A tryptophan on a strand of 8-oxo-dGTP diphosphatase, from Alphaproteobacteria, sits at the center of the site where a 94-residue minibinder is modelled. Every structure and binding effect described here is computed, and none has been measured.

Target sequence: MKTVVCVAIVNEDDEILLSQRPPKKHLSGLWEFPGGKVEMGETPENALIREVKEELNIDISQKCIAPLTFSEFDYGDFHLLLLLYICRKWEGNPQSMEKNWLKWVKPNMLRKYAMPPADDALIYSIQDLF

Starting binder: PSDLERVAELVLEGLTPEQREAVIRAYESFSPDQKEELKAFVENNREDILGEAEEFGSMSLEDKVDFVGRLLLAVLGEEAIEAPREMREEMLAQ

Predicted starting complex, target first:
């Protein structure tokens, strides 16, 4: 099992930040919520804080993130557990640190963006907050 | 010139006439609102997109198709997904 954390970063206009990884080959271009793998000896919340700093160069604190929901997906070789947090406050301005293109998206427009299955399953829970 | 106009220059310079037609056809299928959304998107990701576009001419054909496809998909709704796929197939057929 692989445990991954991600976050719905929400700005003052109620937009959600999506990240698009550069395509590797053919049809790649999926959008995802920022985040990454929880490493050995790391708590999920600390993994999220680390990944967000690495990817977006922003600082979030544990008191400003809250667990929202999770999704699962079976890739055959491993089972993915994707933990979604929400964050409405941070220090700094999000900027791409890993060459991922970024876009602020209204919650009702999230389904326009092709996402991995585990991320796609999170959309309804995010939309319910607005 | 806008950041989108600069990206367009770099992309079109790196394509054959037939490939240019495919890209232009896909872009012209956008509504005016979608075209403005693409312009804003390029501006908001200026450093990364322009940096990649400067290398466009040296990309493989597959990487060129992927770069243009990423841009078009950033603003296309579900109903418009076909245009980037058609563009990709036309470019690769050459």
């Amino acid at each position: 099992m692989k445990t991954v954390v991600c976050v719905a970063i929400v700005n003052e206009d109620d937009e959600i930040l999506l990240s698009q990884r550069p395509p590797k080959k053919h049809l790649s271009g999926l959008w995802e919520f920022p985040g990454g793998k929880v490493e050995m000896g790391e708590t999920p919340e600390n993994a999220l804080i680390r990944e967000v700093k690495e990817e977006l160069n922003i600082d979030i604190s544990q008191k400003c993130i809250a667990p929202l929901t999770f999704s699962e997906f079976d890739y055959g070789d491993f089972h993915l557990l994707l933990l979604l947090y929400i964050c409405r406050k941070w220090e700094g301005n999000p900027q791409s640190m890993e060459k991922n293109w970024l876009k602020w998206v209204k919650p009702n427009m999230l389904r326009k963006y092709a996402m991995p299955p585990a991320d796609d399953a999170l959309i309804y829970s995010i939309q319910d907050l607005f | 010139p806008s950041d989108l106009e600069r990206v367009a220059e770099l992309v079109l310079e790196g394509l054959t006439p037939e490939q240019r037609e495919a890209v232009i056809r896909a872009y012209e299928s956008f509504s005016p609102d979608q075209k403005e959304e693409l312009k804003a998107f390029v501006e908001n990701n200026r450093e990364d997109i322009l940096g990649e576009a400067e290398e466009f001419g040296s990309m493989s054909l597959e990487d060129k198709v992927d770069f243009v496809g990423r841009l078009l998909l950033a603003v296309l709704g579900e109903e418009a997904i076909e245009a980037p796929r058609e563009m990709r197939e036309e470019m690769l057929a050459q």

That tryptophan is the target's Trp101. The binder surrounds it with Phe41, Asn45, Ile49 and Glu52 from helix 3, and Phe67, Arg70 and Leu71 from helix 4. Nearby, the binder's Glu37 forms a salt bridge with the target's Lys103. Each variant applies one or more swaps to the binder and is compared with the best design so far.

## Variant 1: N45K

N45K likely disfavors complex formation, and strongly. The binder's Asn45, on helix 3, rests against the target's Trp101 and hydrogen-bonds to the backbone of its Leu102. With lysine, the binder can no longer be placed reliably. A long, charged side chain probably cannot reproduce the close fit of a short amide, so the starting design stays.

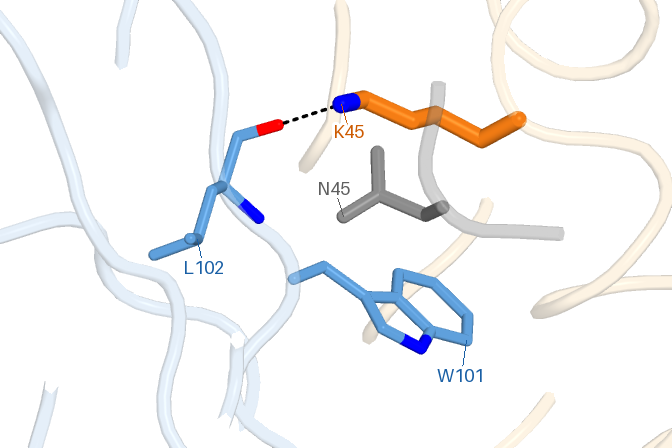
N45K near the target's Trp101 and Leu102, with the old side chain in gray, the new one in orange and target residues in blue. Each close-up shows one of several predicted models, with close polar atoms joined by dashes; some don't hold up in repeat predictions, and the text doesn't count them.

## Variant 2: I49W, E62Q, A74G

Should I49W, E62Q and A74G be adopted, the target is expected to be held far more weakly. The binder's Ile49 lies against the target's Trp101, while on helix 4, Glu62 grazes the target's Lys25 and His26 and the Ala74 backbone hydrogen-bonds to its Lys103. The variant yields no dependable complex. Tryptophan may crowd the interface, or glycine may loosen the helix, but the effects cannot be separated. None is kept.

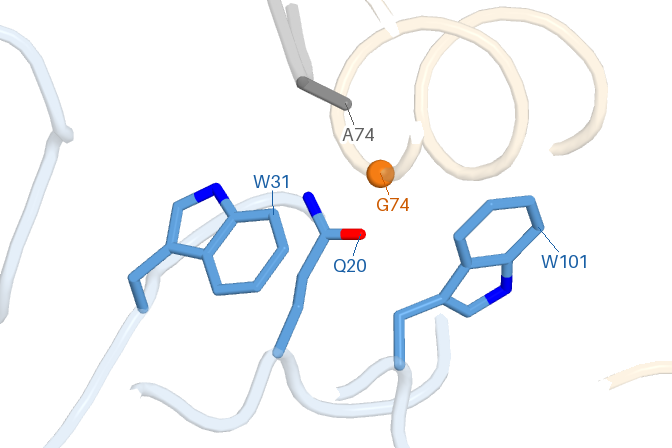
A74G, with the target's Gln20, Trp31 and Trp101.

## Variant 3: D48H, L76S

With D48H and L76S, the binder's predicted hold on the target is tighter. On helix 3, Asp48 hydrogen-bonds to the target's Ser96 and touches its Lys99, whereas histidine settles against Ser96 and bonds to its backbone. In the loop after helix 4, Leu76 only brushes the target's Lys112, while serine sits against both Lys112 and Tyr113.

The smaller side chain may let that loop approach more closely, though either swap could account for the gain. Both carry forward into the new best design so far.

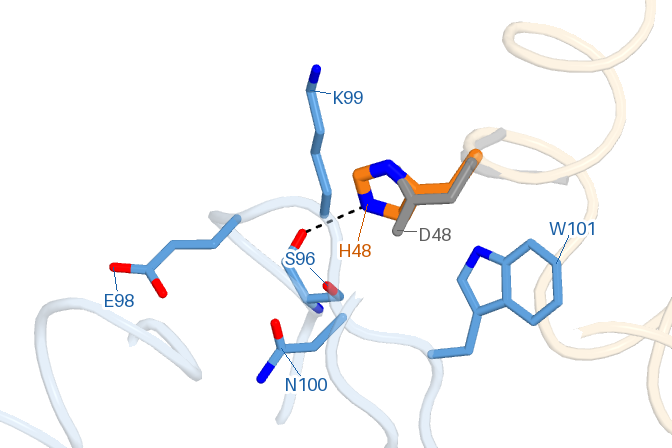
D48H, with the target's Ser96, Lys99 and neighboring residues.

## Variant 4: E13R, E37D, A40E

E13R, E37D and A40E together make predicted binding stronger. Binder positions 13, on helix 1, and 40, on helix 3, have no lasting target contact before or after. The shorter Asp37 keeps the salt bridge to the target's Lys103, but gives up the packing against that lysine and the hydrogen bond to the target's Tyr113. These contacts do not explain the improvement. All three swaps join the best design so far.

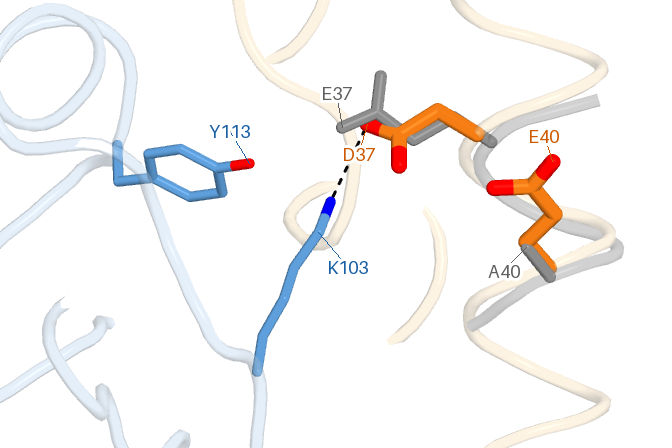
E37D and A40E, with the target's Lys103 and Tyr113.

## Variant 5: F41P, A74S, S76A

For F41P, A74S and S76A, the predicted call is sharply reduced binding. The binder's Phe41 spans the target's Trp31, Trp101 and Lys103, Ala74 bonds to that lysine through its backbone, and Ser76 meets the target's Lys112 and Tyr113. After the swaps, no trustworthy binding arrangement emerges. Proline is a natural suspect, since it removes an aromatic ring and tends to break helices, but it is not tested alone. The set is dropped.

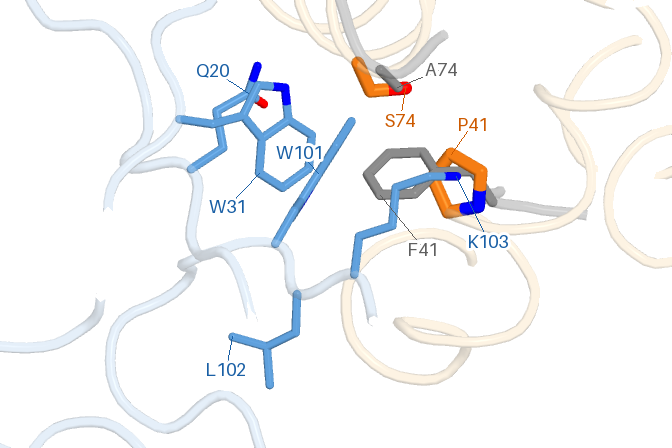
A74S and F41P, with target residues including Trp31, Trp101 and Lys103.

## Variant 6: F41M, E62L, L73Y

When you put F41M, E62L and L73Y into the binder, predicted affinity for the target falls steeply. Of the three target residues that Phe41 touches, methionine reaches only Trp101. On helix 4, Leu73 lies against the target's Gly29 and makes a backbone hydrogen bond to its Trp31. Tyrosine loses both and meets the target's Ser28 instead.

The binder's Leu62 and Arg88 engage the target's His26, while its His48 stops packing against the target's Ser96. The new contacts seem a poor trade for those around Trp31, and the variant is set aside.

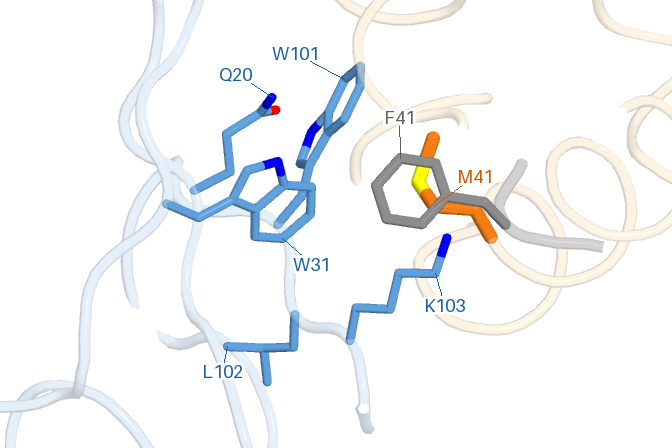
F41M, with target residues including Trp31, Trp101 and Lys103.

## Variant 7: R70Y

R70Y likely works heavily against complex formation. In the best design so far, Arg70 on helix 4 hydrogen-bonds to the backbones of the target's Gln20, Arg21 and Lys99, and lies along its Gln20, Pro22, Pro23, Gly29 and Trp101. With tyrosine, the binder's position becomes uncertain. Arginine offers several hydrogen-bond donors on a flexible stalk, which a rigid ring with one hydroxyl probably cannot replace. Arg70 stays.

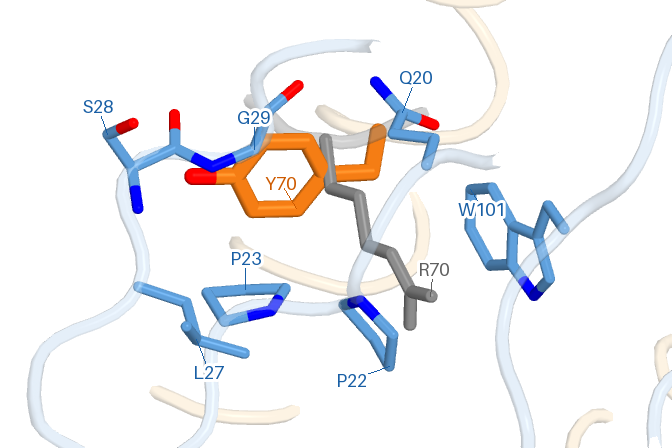
R70Y, with target residues including Gln20, Pro22, Pro23 and Trp101.

## Variant 8: N45Y, V75Y

Should N45Y and V75Y be adopted, the modelled grip on the target will be much weaker. The first replaces the asparagine that bonds to the target's Leu102. The second replaces a loop valine in light contact with the target's Lys103 and Lys112. No reliable complex results. Either ring may be too bulky, although variant 1 already suggests that position 45 is sensitive. Neither swap is kept.

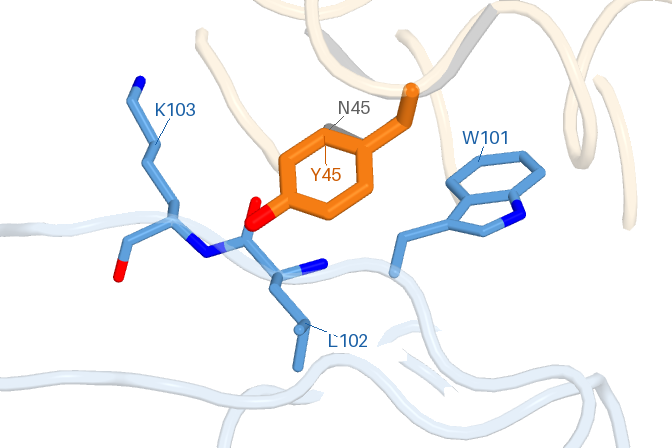
N45Y laid onto the earlier design's pose, with the target's Trp101, Leu102 and Lys103.

## Variant 9: G51E, R70M, L73A

With G51E, R70M and L73A, the predicted hold is far looser. Position 51, on helix 3, stays clear of the target. Met70 covers the same target residues as arginine, plus Ser28, but makes none of its hydrogen bonds. Ala73 only skims the target's Trp31, losing the backbone bond there and the contact with Gly29.

The binder's His48 and Phe67 pick up contacts with the target's Lys99 and Pro23, respectively. Packing seems unable to make up for the missing hydrogen bonds, though no single swap can be blamed. All are discarded.

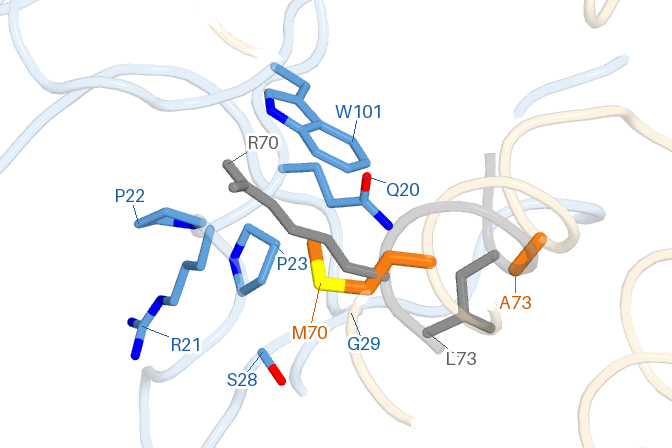
R70M and L73A, with target residues including Gln20, Arg21, Gly29 and Trp101.

## Variant 10: S29T

S29T makes essentially no difference to predicted binding. The binder's position 29 is on helix 2, and neither serine nor threonine has a persistent contact with the target. An extra methyl group here presumably has little to act on, and the best design so far keeps serine.

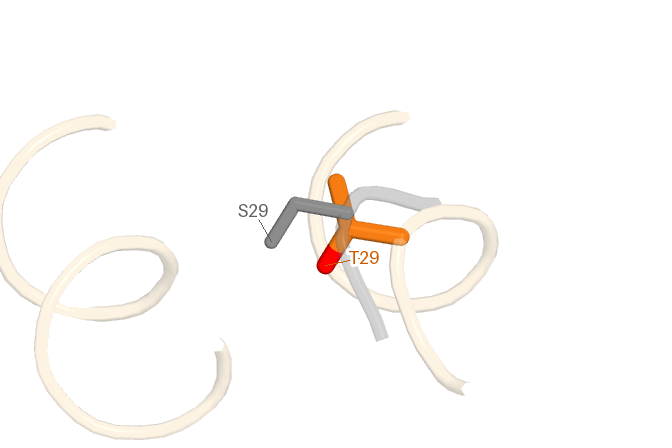
S29T, with no target residue near enough to be drawn.

## Variant 11: I49Y, S76A, R88W

For I49Y, S76A and R88W, the prediction is a large loss of binding. Ile49 flanks the target's Trp101 and Ser76 meets its Lys112 and Tyr113, while Arg88, on helix 5, has no regular target contact in the best design so far. The variant cannot be positioned with confidence. As in variant 2, a large ring at position 49 may not fit, but the lost serine hydroxyl or the new tryptophan could also matter. None carries forward.

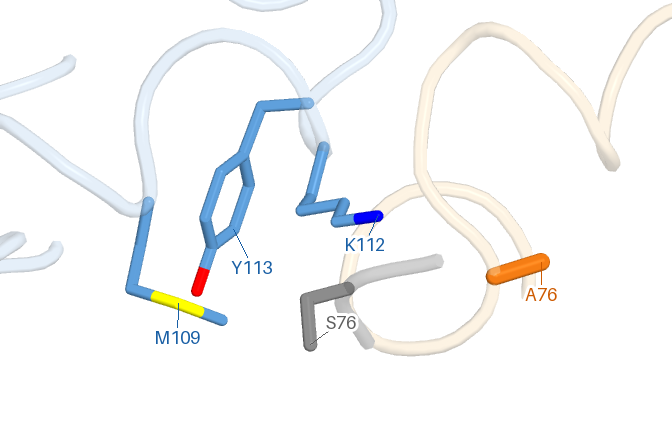
S76A laid onto the earlier design's pose, with the target's Met109, Lys112 and Tyr113.

## Variant 12: P84E

When you put P84E into the binder, predicted affinity rises. Neither proline nor glutamate at this helix 5 position keeps in contact with the target, but the binder's Asp66 gains a contact with the target's Ser28. The benefit is probably indirect: glutamate suits helices better than proline and may steady the fold. This variant becomes the best design so far.

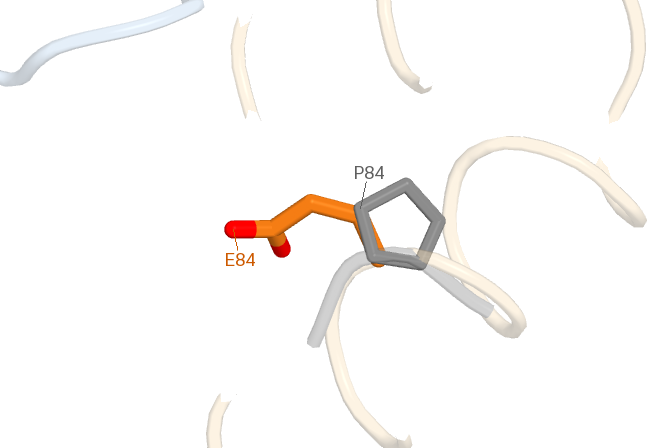
P84E, with no target residue within drawing range.

## Variant 13: I49K, R70Y, A74M

I49K, R70Y and A74M likely disfavor complex formation by a wide margin. They put a charge where isoleucine meets the target's Trp101, remove the arginine that bonds to its Gln20, Arg21 and Lys99, and enlarge the alanine whose backbone bonds to its Lys103. No credible placement is found. R70Y alone does similar damage in variant 7, so this says little about the other two swaps. All three are dropped.

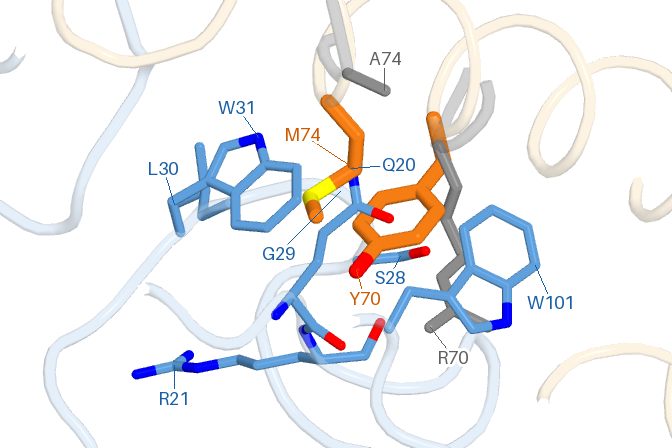
R70Y and A74M laid onto the earlier design's pose, with target residues including Gln20, Trp31 and Trp101.

## Variant 14: E52R

Should E52R be adopted, the target is predicted to be held more weakly. Glu52, on helix 3, both touches the target's Trp101 and hydrogen-bonds to it, while arginine makes no sustained target contact. The binder's Asp66 also leaves the target's Ser28, and its Arg70 loses the bond to the target's Arg21. A carboxylate can accept a hydrogen bond from tryptophan's ring NH and an arginine side chain cannot, which plausibly explains the decline. Glu52 stays.

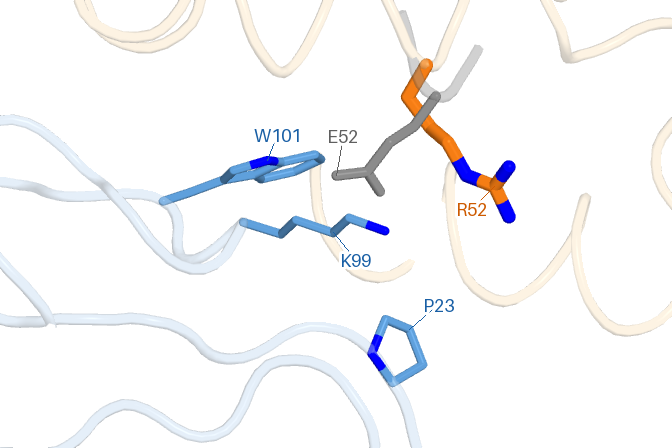
E52R, with the target's Pro23, Lys99 and Trp101.

## Variant 15: F67Y, L71V

With F67Y and L71V, the computed hold is looser. Both helix 4 positions still touch the target's Trp101, but the binder's Glu52 loses its hydrogen bond to that residue. The added hydroxyl or the shorter, branched valine may shift the fit around the ring enough to break the bond. The pair is not kept.

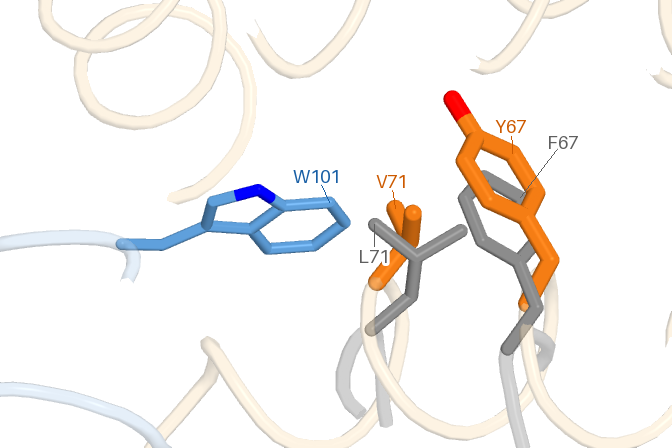
F67Y and L71V, with the target's Trp101.

## Variant 16: N45G

N45G makes predicted binding much weaker. Glycine loses both the contact with the target's Trp101 and the hydrogen bond to its Leu102, and the binder's Asp66 slips off the target's Ser28. Since removing this side chain is costly, as is lengthening it to lysine, the position seems to need asparagine's particular reach and bonding. Asn45 stays.

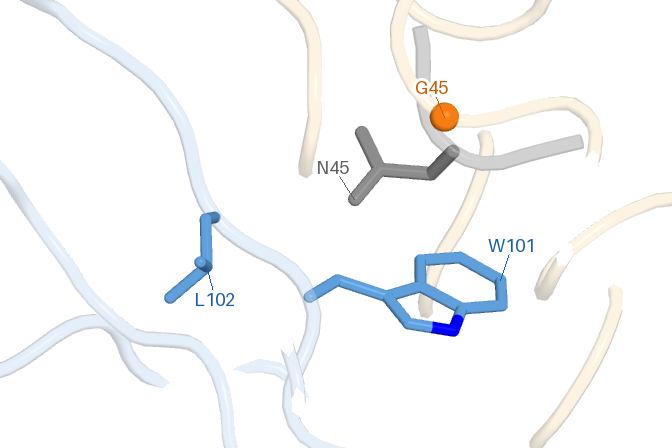
N45G, with the target's Trp101 and Leu102.

## The resulting design

The best design overall is variant 12, which carries E13R, E37D, A40E, D48H, L76S and P84E. It is predicted to bind far better than the starting design, with a confidently modelled interface.

Final binder: PSDLERVAELVLRGLTPEQREAVIRAYESFSPDQKEDLKEFVENNREHILGEAEEFGSMSLEDKVDFVGRLLLAVSGEEAIEAEREMREEMLAQ

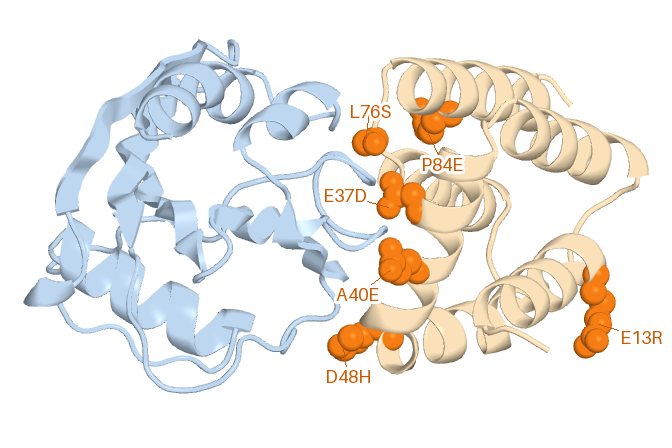
The whole final complex, with the target in pale blue, the binder in pale orange and side chains that differ from the start as orange spheres.

## What this target wants

The predictions favor a binder that encloses the target's Trp101 with hydrophobic side chains and precisely placed polar ones. Single swaps give the clearest support for three binder residues: Asn45, a short amide reaching the target's Leu102 backbone; Arg70, a long donor bonding to its Gln20, Arg21 and Lys99; and Glu52, an acceptor for Trp101. The binder's Phe41, Ile49, Phe67 and Leu71 supply the hydrophobic lining, and Leu73 and Ala74 add backbone bonds to the target's Trp31 and Lys103. Evidence for these comes only from combined swaps.

Around the rim, the favored design has an acid at position 37 for the target's Lys103, histidine at 48 for its Ser96, and a small serine at 76 for its Lys112 and Tyr113. Away from the target, glutamate is preferred to proline at binder position 84.

The predictions argue against replacing Asn45 or Arg70 and against reversing the charge at position 52. More tentatively, they discourage large rings or a charge at 49, losing the ring at 41, and resizing 73 or 74.